Designing a minibinder for a ParB/Sulfiredoxin domain

An aspartate in a loop of the target offers its backbone to a binder strand, with hydrophobic side chains lying nearby. The target is a ParB/Sulfiredoxin domain-containing protein from Betaproteobacteria, possibly one domain of it, and the binder has 89 residues. All structures and binding changes here come from computation, and none has been measured.

Target sequence: MAKIIPDILKDHILPFDWDVRKVWELSADVIEVLTSEFVYLLKLPLWSSVSKQGLLFDICPMDVIHDPHASIYQAQRLQQTELRYPIEVLTVKGKRWVLDGVHRVAKSFTLNKSALFVRFHDESVIPSIKIG

Starting binder: GSPSFYAALFSPEGRAFVLSFSDGVVSVNVREGFDPEEREAANRYAYRRIREAAEEDPAFLRRLRRELARFADDEAVRDLERFIDELLR

In silico complex, binder last:
């Protein structure tokens, strides 16, 4: 087993890996949505507190927002995050899965942005983005 | 209410002990192959969050102590156990 996933994440992590560059190549409209629709992600341990060593799932984005000492690495990534790129979301049977952009959600929340830009993809795209 | 947090404790032996506390449930999971440069800062954060959780719910410390027992061969875990024991005095 390559990683240990906290129980709270089992319903928030897709059972496959994907290539984010292939997601970016997909055709989809950019839609403006409320930041509040994605704030729940900030309370999940989606990040690694340290760089270079794989996913630990050991820290919530909200913890870093409230205290940069929770992760110097993630605090620097938040500082460098640009909001010009949309959040990439996969919809499968009515459920939403964020493929890319959790740092942009976190930064939008930190900056009190009421809205953010999203691209929605349906499950038909999975074969074209899936790894393995 | 019950405290909730996630943090990691990193040992010099290359282990990461992922600590999770949510809805009254404490778990500790170990990962190998982690020797981060920011280990000391990460460990200070973990200790601070444990102290904060203990101030909110002292029963948390006893639950965490029980979960750590199976990893007591690790010096970072023994250090945390000593810290917990002092908080429980």
């Amino acid at each position: 087993m390559a990683k240990i996933i906290p129980d709270i994440l089992k319903d928030h992590i897709l059972p496959f890996d994907w290539d984010v560059r292939k997601v970016w190549e997909l055709s989809a409209d950019v839609i403006e949505v409320l930041t509040s629709e994605f704030v729940y992600l900030l309370k999940l341990p989606l990040w690694s507190s340290v760089s270079k060593q794989g996913l630990l799932f050991d820290i919530c984005p909200m913890d870093v927002i409230h205290d940069p000492h929770a992760s110097i690495y993630q605090a620097q990534r938040l500082q460098q995050t640009e909001l010009r790129y949309p959040i990439e979301v996969l919809t499968v049977k009515g459920k939403r899965w964020v493929l890319d952009g959790v740092h942009r959600v976190a930064k939008s929340f930190t900056l009190n942005k009421s809205a953010l830009f999203v691209r929605f993809h349906d499950e038909s795209v999975i074969p074209s983005i899936k790894i393995g | 209410g019950s405290p909730s947090f996630y943090a990691a404790l990193f040992s010099p032996e290359g282990r990461a002990f992922v600590l999770s506390f949510s809805d009254g449930v404490v778990s500790v999971n170990v990962r190998e192959g982690f020797d981060p440069e920011e280990r000391e800062a990460a460990n200070r954060y973990a200790y601070r969050r444990i102290r904060e959780a203990a101030e909110e719910d002292p029963a948390f410390l006893r639950r965490l102590r029980r979960e750590l027992a199976r990893f007591a061969d690790d010096e970072a875990v023994r250090d945390l156990e000593r810290f917990i024991d002092e908080l429980l005095r």

That aspartate is target D58. At the start, binder A7 pairs with its backbone, and binder A8 and V18 rest against it. Binder Y6, F10 and R31 contact a patch including target I4, I8, P45, V50, L56 and C60. A binder loop runs past target Q53, and the binder's first helix meets target D63, D67 and A70. Each candidate makes replacements in the incumbent, the best binder so far, and is compared with it.

What does A7S/A8V do in the binder's first strand? It is predicted to impair binding severely. The two alanines lay against target D58, and the candidate has no reliable placement. Valine's branching may crowd this close approach, but the serine could also be responsible.

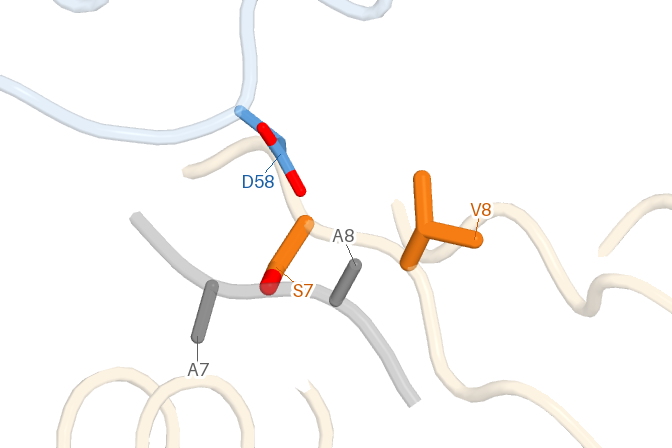
A7S/A8V beside target D58, with old side chains in gray, new ones in orange and target residues in blue. Throughout, dashed lines are the polar contacts of just the one model drawn; only those that persist from model to model count as bonds in the text.

How does Y6H/A8N fare in the same strand? The modelled interaction gets much weaker, leaving the binder's position uncertain. Y6 covered target I8, P45 and C60, a nonpolar surface that plausibly suits the more polar histidine less well. Asparagine also adds bulk beside target D58.

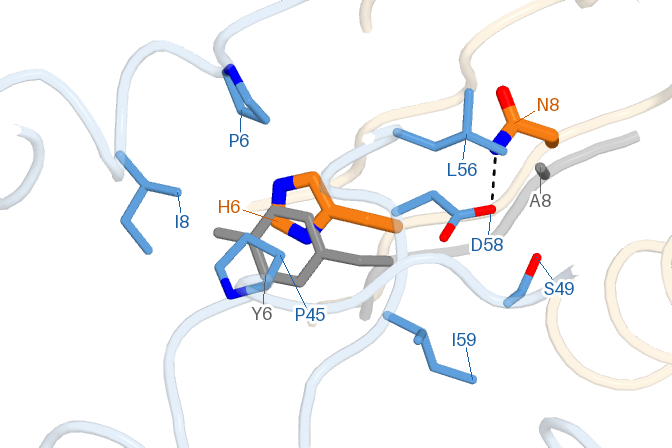
Y6H/A8N near target I8, P45 and D58.

And A8K/V18F, on neighboring strands? The predicted loss is large. Both original residues touched target D58, and no dependable complex emerges with the bigger ones. Lysine could in principle pair with aspartate, but there may be too little room.

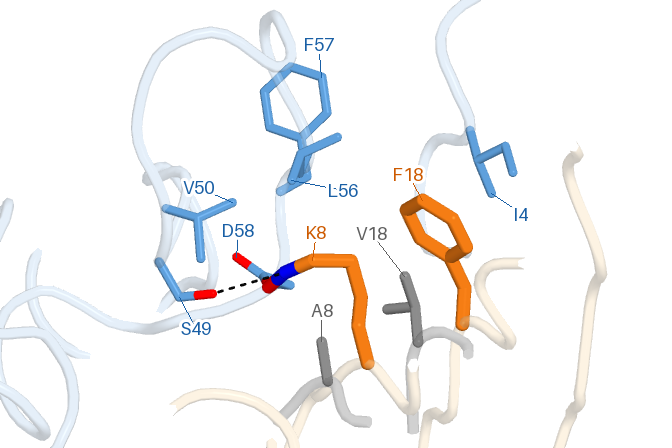
A8K/V18F with target L56, F57 and D58.

What follows from F10Y/G33A? This pair is predicted to destabilize the complex greatly. F10 sat against target V50 and L56, while loop residue G33 only grazed target Q53. With no trustworthy structure to inspect, a buried hydroxyl and a less flexible loop are both possible causes.

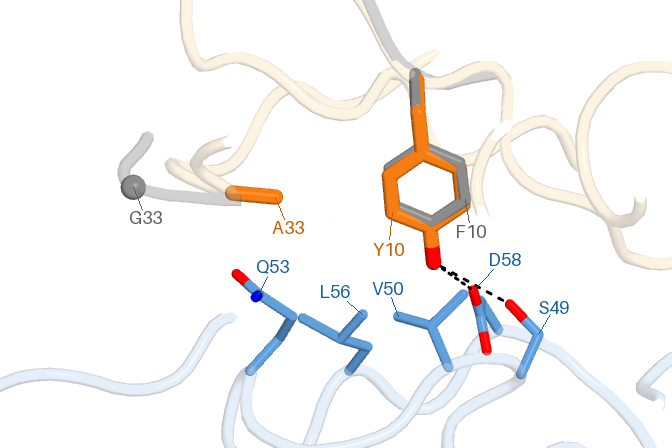
F10Y/G33A near target V50, Q53 and L56.

How does the binder respond to A7I/R31D? The modelled interface deteriorates sharply, and no clear arrangement remains. Besides A7's pairing with target D58, the replacements put at risk R31's hydrogen bonds from the third strand to the backbone of target I4, L55 and L56. Aspartate is short and cannot donate such bonds.

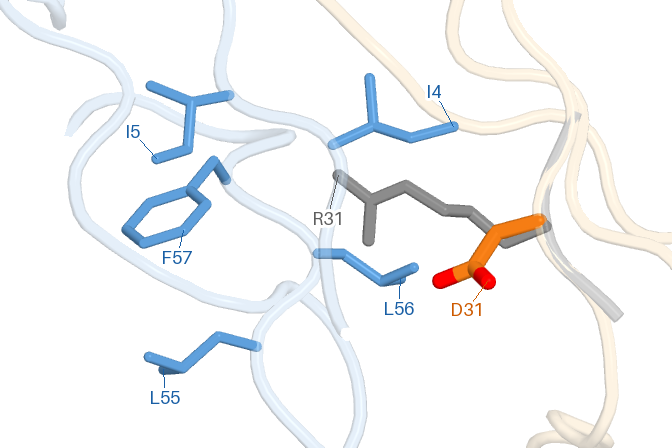
R31D, laid onto the earlier design's pose, near target I4, L55 and L56.

What about F34M/Y45I? Predicted binding suffers badly. Loop residue F34 lay on target Q53 and L56, and helix residue Y45 on target A70. Both rings go at once and the model cannot settle on a complex, so their contributions cannot be separated.

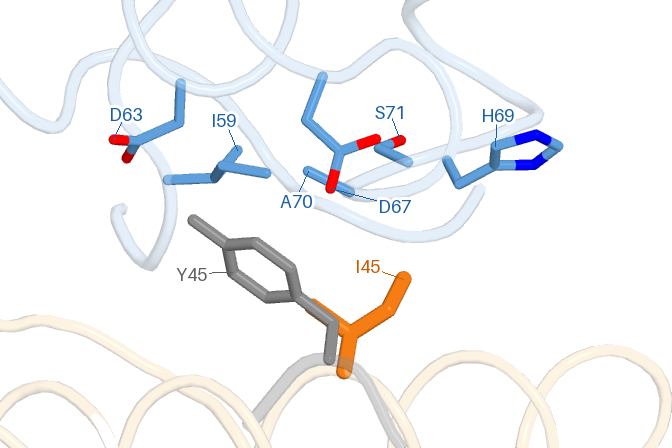
Y45I near target D67, H69 and A70.

What is the effect of R31Q/D35E? The modelled interaction stays about the same, and the incumbent is kept. Q31 loses arginine's hydrogen bonds but still touches target I4 and L56, while E35 keeps the backbone bond to target Q53. New contacts, binder A16 with target L56 and binder F34 with target G54, may compensate. Arginine appears dispensable in this setting.

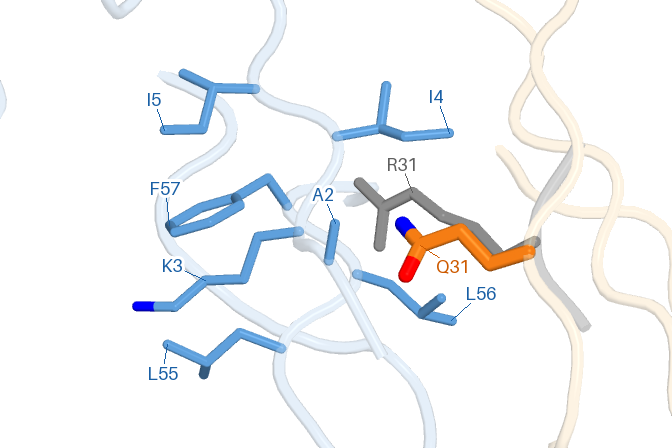
R31Q with target I4, L55 and L56.

Where does A8V/V30A lead? It leads to a large predicted loss, with no credible placement. V30, in the third strand, hardly reached target I4, though it may support the binder's fold. Valine at 8 has now appeared in two heavy losses, which suggests crowding at target D58 without proving it.

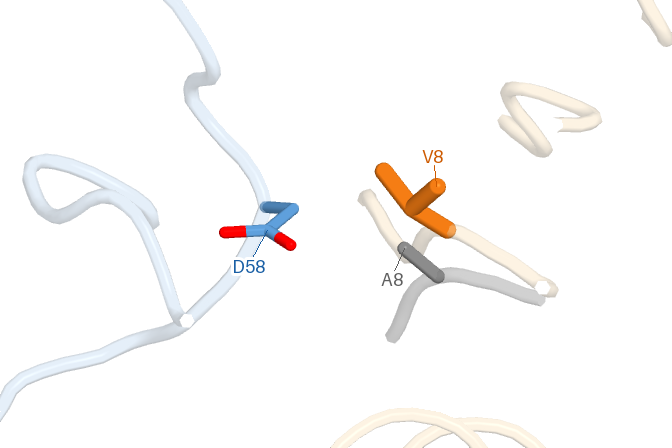
A8V beside target D58.

What happens with A7R/S22V? It is predicted to stabilize the complex and becomes the incumbent. R7 hydrogen bonds to the backbone of target A70, and the backbone bond to target D58 now comes from binder A8. The long arginine thus seems to add an anchor while the strand stays attached. Position 22 has no lasting target contact either way, though valine could help by favoring its strand.

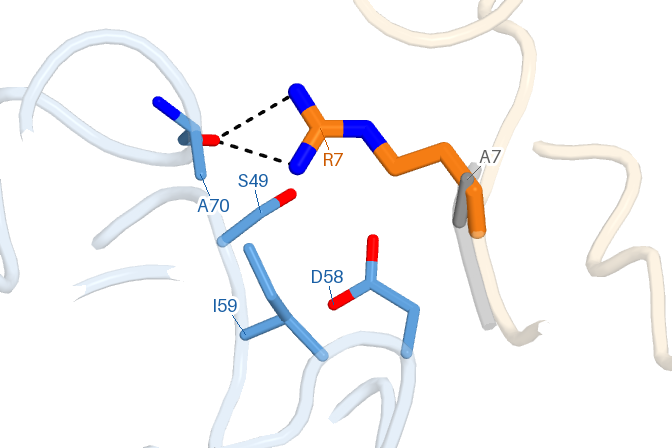
A7R with target D58, I59 and A70.

How does R7Q/R31E compare? The modelled interaction weakens greatly, and the binder finds no convincing position. The arginines bonded to the backbone of target A70 and L55, respectively. Glutamine has less reach, and glutamate, like aspartate earlier at 31, may be a poor neighbor for backbone carbonyl oxygens.

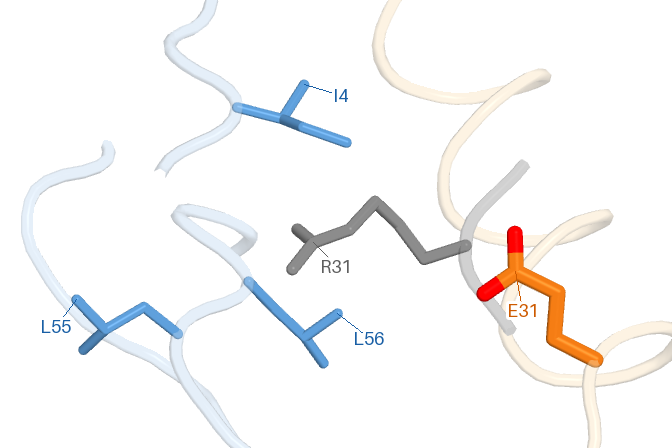
R31E, laid onto the earlier design's pose, near target I4, L55 and L56.

What comes of V18P/G33S/E38A? These replacements are predicted to impair binding heavily, leaving the complex undefined. V18 and G33 touched the target only lightly, but proline removes a backbone hydrogen bond donor and could disrupt the second strand. Alanine also shortens the loop side chain that lay on target V50.

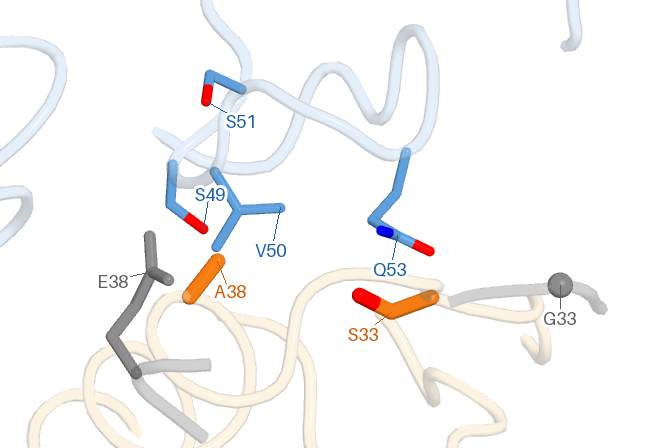
E38A and G33S, laid onto the earlier design's pose, near target V50, S51 and Q53.

What does Y6F/E75P bring? The modelled interface improves, and both replacements are carried forward. F6 keeps target I8 and P45 and reaches C60, which Y6 no longer did in the previous incumbent. Dropping the hydroxyl plausibly suits this nonpolar patch. Position 75, in the third helix, makes no sustained target contact, so the contacts cannot explain any share it has in the gain.

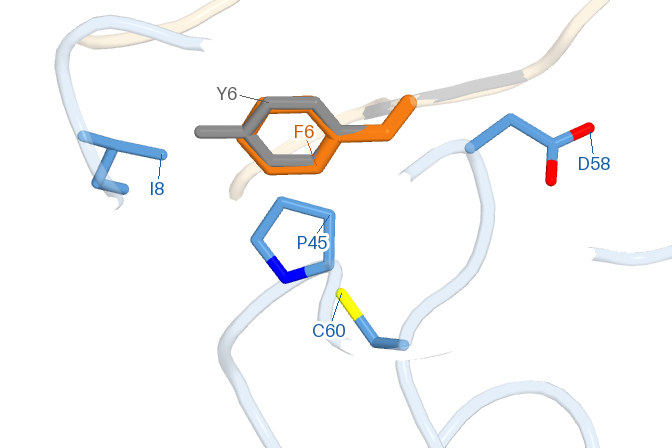
Y6F with target I8, P45 and C60.

How about A16M/F34Y? The prediction is a steep loss. M16, in the second strand, sits more fully on target L56 than alanine did, while Y34 keeps target Q53 but leaves G54 and L56. Binder F6 trades target I8 for P6, binder V18 leaves target D58, and the bond from binder A8 to D58 disappears. Despite new loop contacts with target S51 and Q53, the added bulk may unseat the first strand.

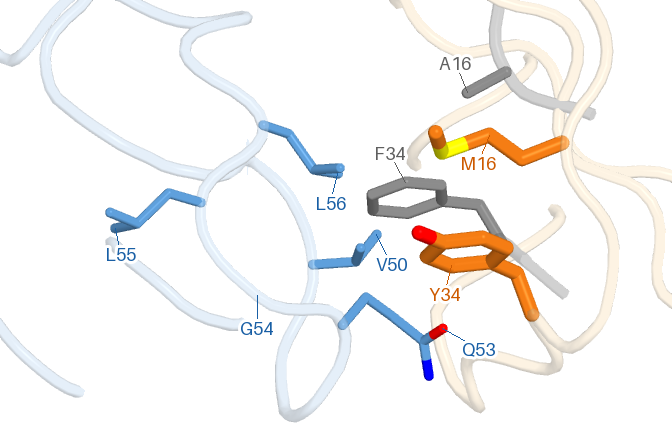
A16M/F34Y with target Q53, G54 and L56.

What results from F6Y/F10T/F34L? The modelled interaction becomes far weaker, with no secure placement. All three phenylalanines lay on the target. Earlier incumbents accommodated tyrosine at 6, so suspicion falls more on the other two, particularly the small, polar threonine that would cover less of target V50 and L56.

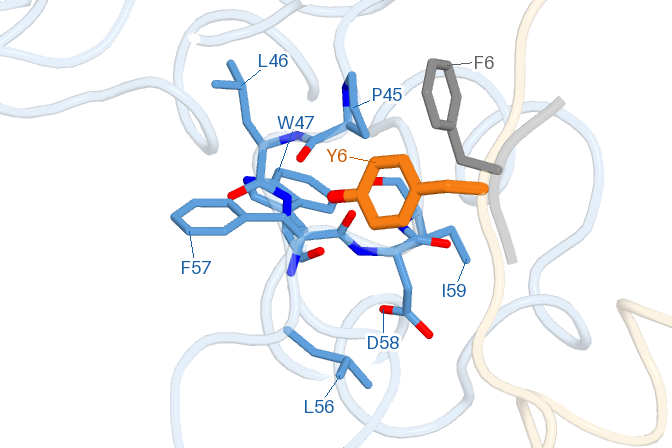
F6Y, laid onto the earlier design's pose, near target P45, F57 and D58.

What does R31V/R44E/Y45R do? It is predicted to destabilize the complex considerably. V31 still touches target I4 and L56 but loses the hydrogen bond to I4. In the helix, R45 keeps target A70 and bonds to the backbone of H69, while position 44 stays out of steady contact. Binder R7 switches from target A70 to a salt bridge with D63, and binder R48 and R49 lose their bridges to target D67 and D63. The new bonds apparently fail to repay those lost.

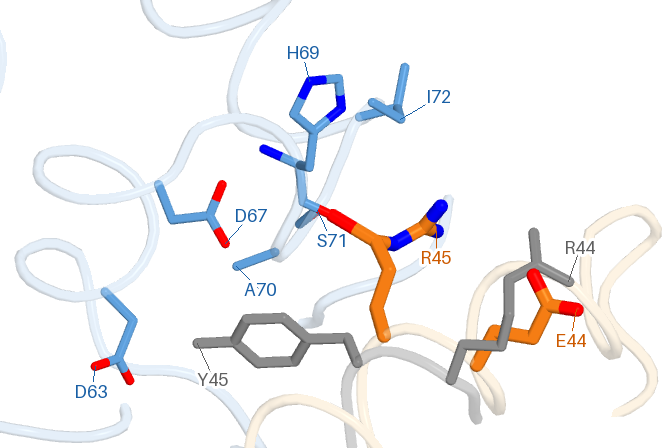
R44E and Y45R near target D63, D67, H69 and A70.

How does F6M/G33N/F34V perform? It yields a predicted gain and takes over as the incumbent. M6 leaves target I8 and C60, keeps P45 and adds P6 and D58. Binder P3 now settles on target P45 and C60, and binder S2 on target K43, perhaps because the flexible methionine makes room. V34 retains only target Q53, N33 brushes target M1 and Q53, and binder R49 loses its bridge to target D63. No single replacement can be credited.

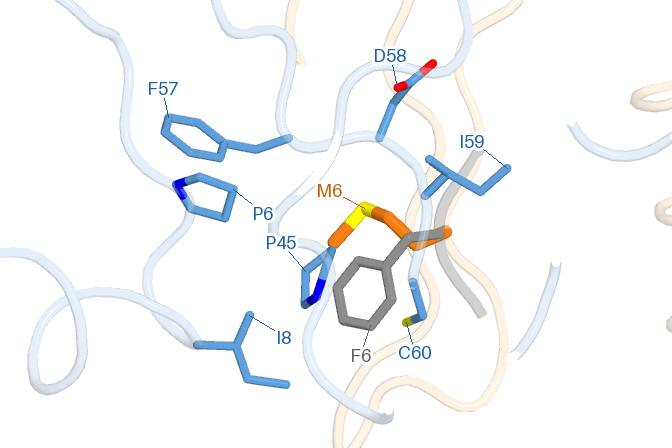
F6M with target P6, P45, D58 and C60.

What follows V18L/E38I/R48Y? The modelled interface deteriorates badly, and its geometry becomes uncertain. E38 touched target V50 and hydrogen bonded to both the backbone and side chain of target S51, while R48 formed a salt bridge with target D67. Isoleucine cannot make those side-chain bonds, and tyrosine lacks the charge. Leucine also enlarges position 18 near target L56 and D58.

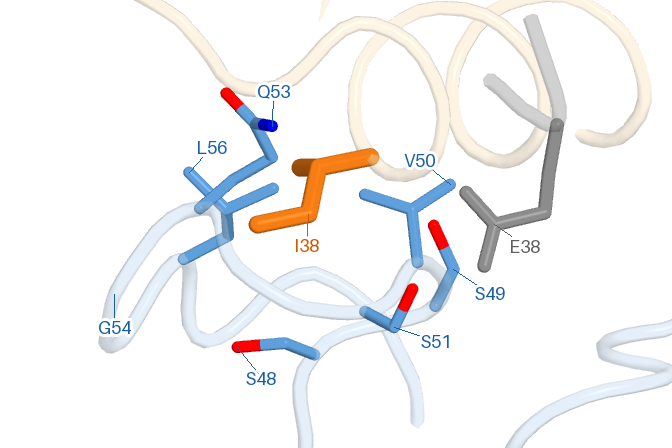
E38I, laid onto the earlier design's pose, near target V50 and S51.

And R7F/F10H/E38Y? A large loss is predicted, with no well-defined complex. Phenylalanine cannot supply R7's bond to target A70, histidine brings polarity to target V50 and L56, and tyrosine removes the carboxylate beside target S51. Any of these could contribute.

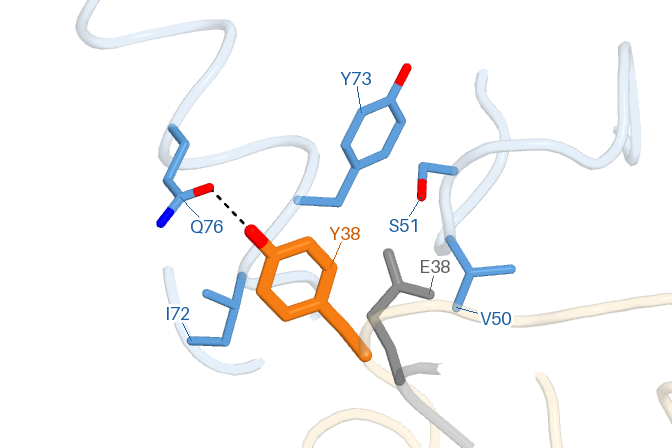
E38Y near target V50, S51 and Y73.

What is the effect of R7G/R31V/N33G? It is predicted to impair binding, so the incumbent stands. G7 takes over the backbone bond to target D58 from binder A8, but the link to target A70 is gone. V31 touches target L56 without arginine's bonds to I4 and L56, and G33 merely skims target Q53. Binder R49 regains target D63, which seems insufficient to offset the missing arginines.

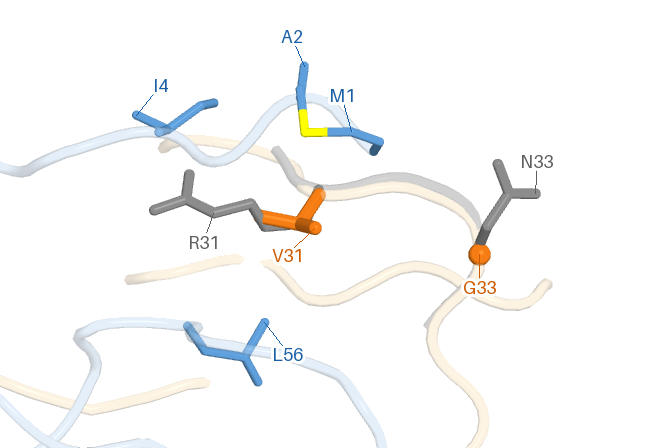
R31V and N33G near target M1, I4 and L56.

The best design overall is the F6M/G33N/F34V candidate, which differs from the start by Y6M/A7R/S22V/G33N/F34V/E75P. Its interface is modelled with confidence, and its predicted binding is much stronger than the starting design's.

Final binder: GSPSFMRALFSPEGRAFVLSFVDGVVSVNVRENVDPEEREAANRYAYRRIREAAEEDPAFLRRLRRELARFADDPAVRDLERFIDELLR

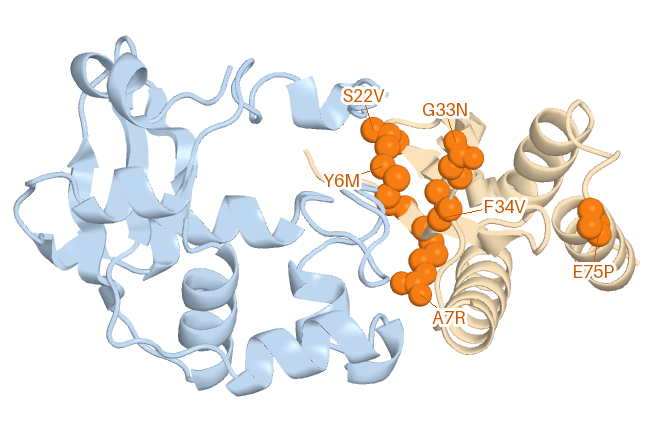
The whole final complex, with the target in pale blue, the binder in pale orange and side chains that differ from the start as orange spheres.

Although every replacement was tested in combination, the predictions favor a recognizable pattern. The binder's first strand should hydrogen bond to target D58, with a small alanine at 8 and an arginine at 7 that reaches target A70. Binder position 6 suits a nonpolar side chain, phenylalanine or methionine, over target P45, with binder P3 beside the methionine. Binder F10 covers target V50 and L56. Binder R31 bonds to the target backbone at I4 and L56, although glutamine was tolerated alongside D35E. In the binder loop, V34, D35 and P36 meet target Q53, and E38 engages target S51. On the binder helix, Y45 rests on target H69 and A70 and R48 pairs with target D67, whereas the bridge to target D63 appears optional.

The predictions disfavor candidates with larger residues at binder positions 8 or 18, more polar ones at 10, acidic ones or valine at 31, or no carboxylate at 38.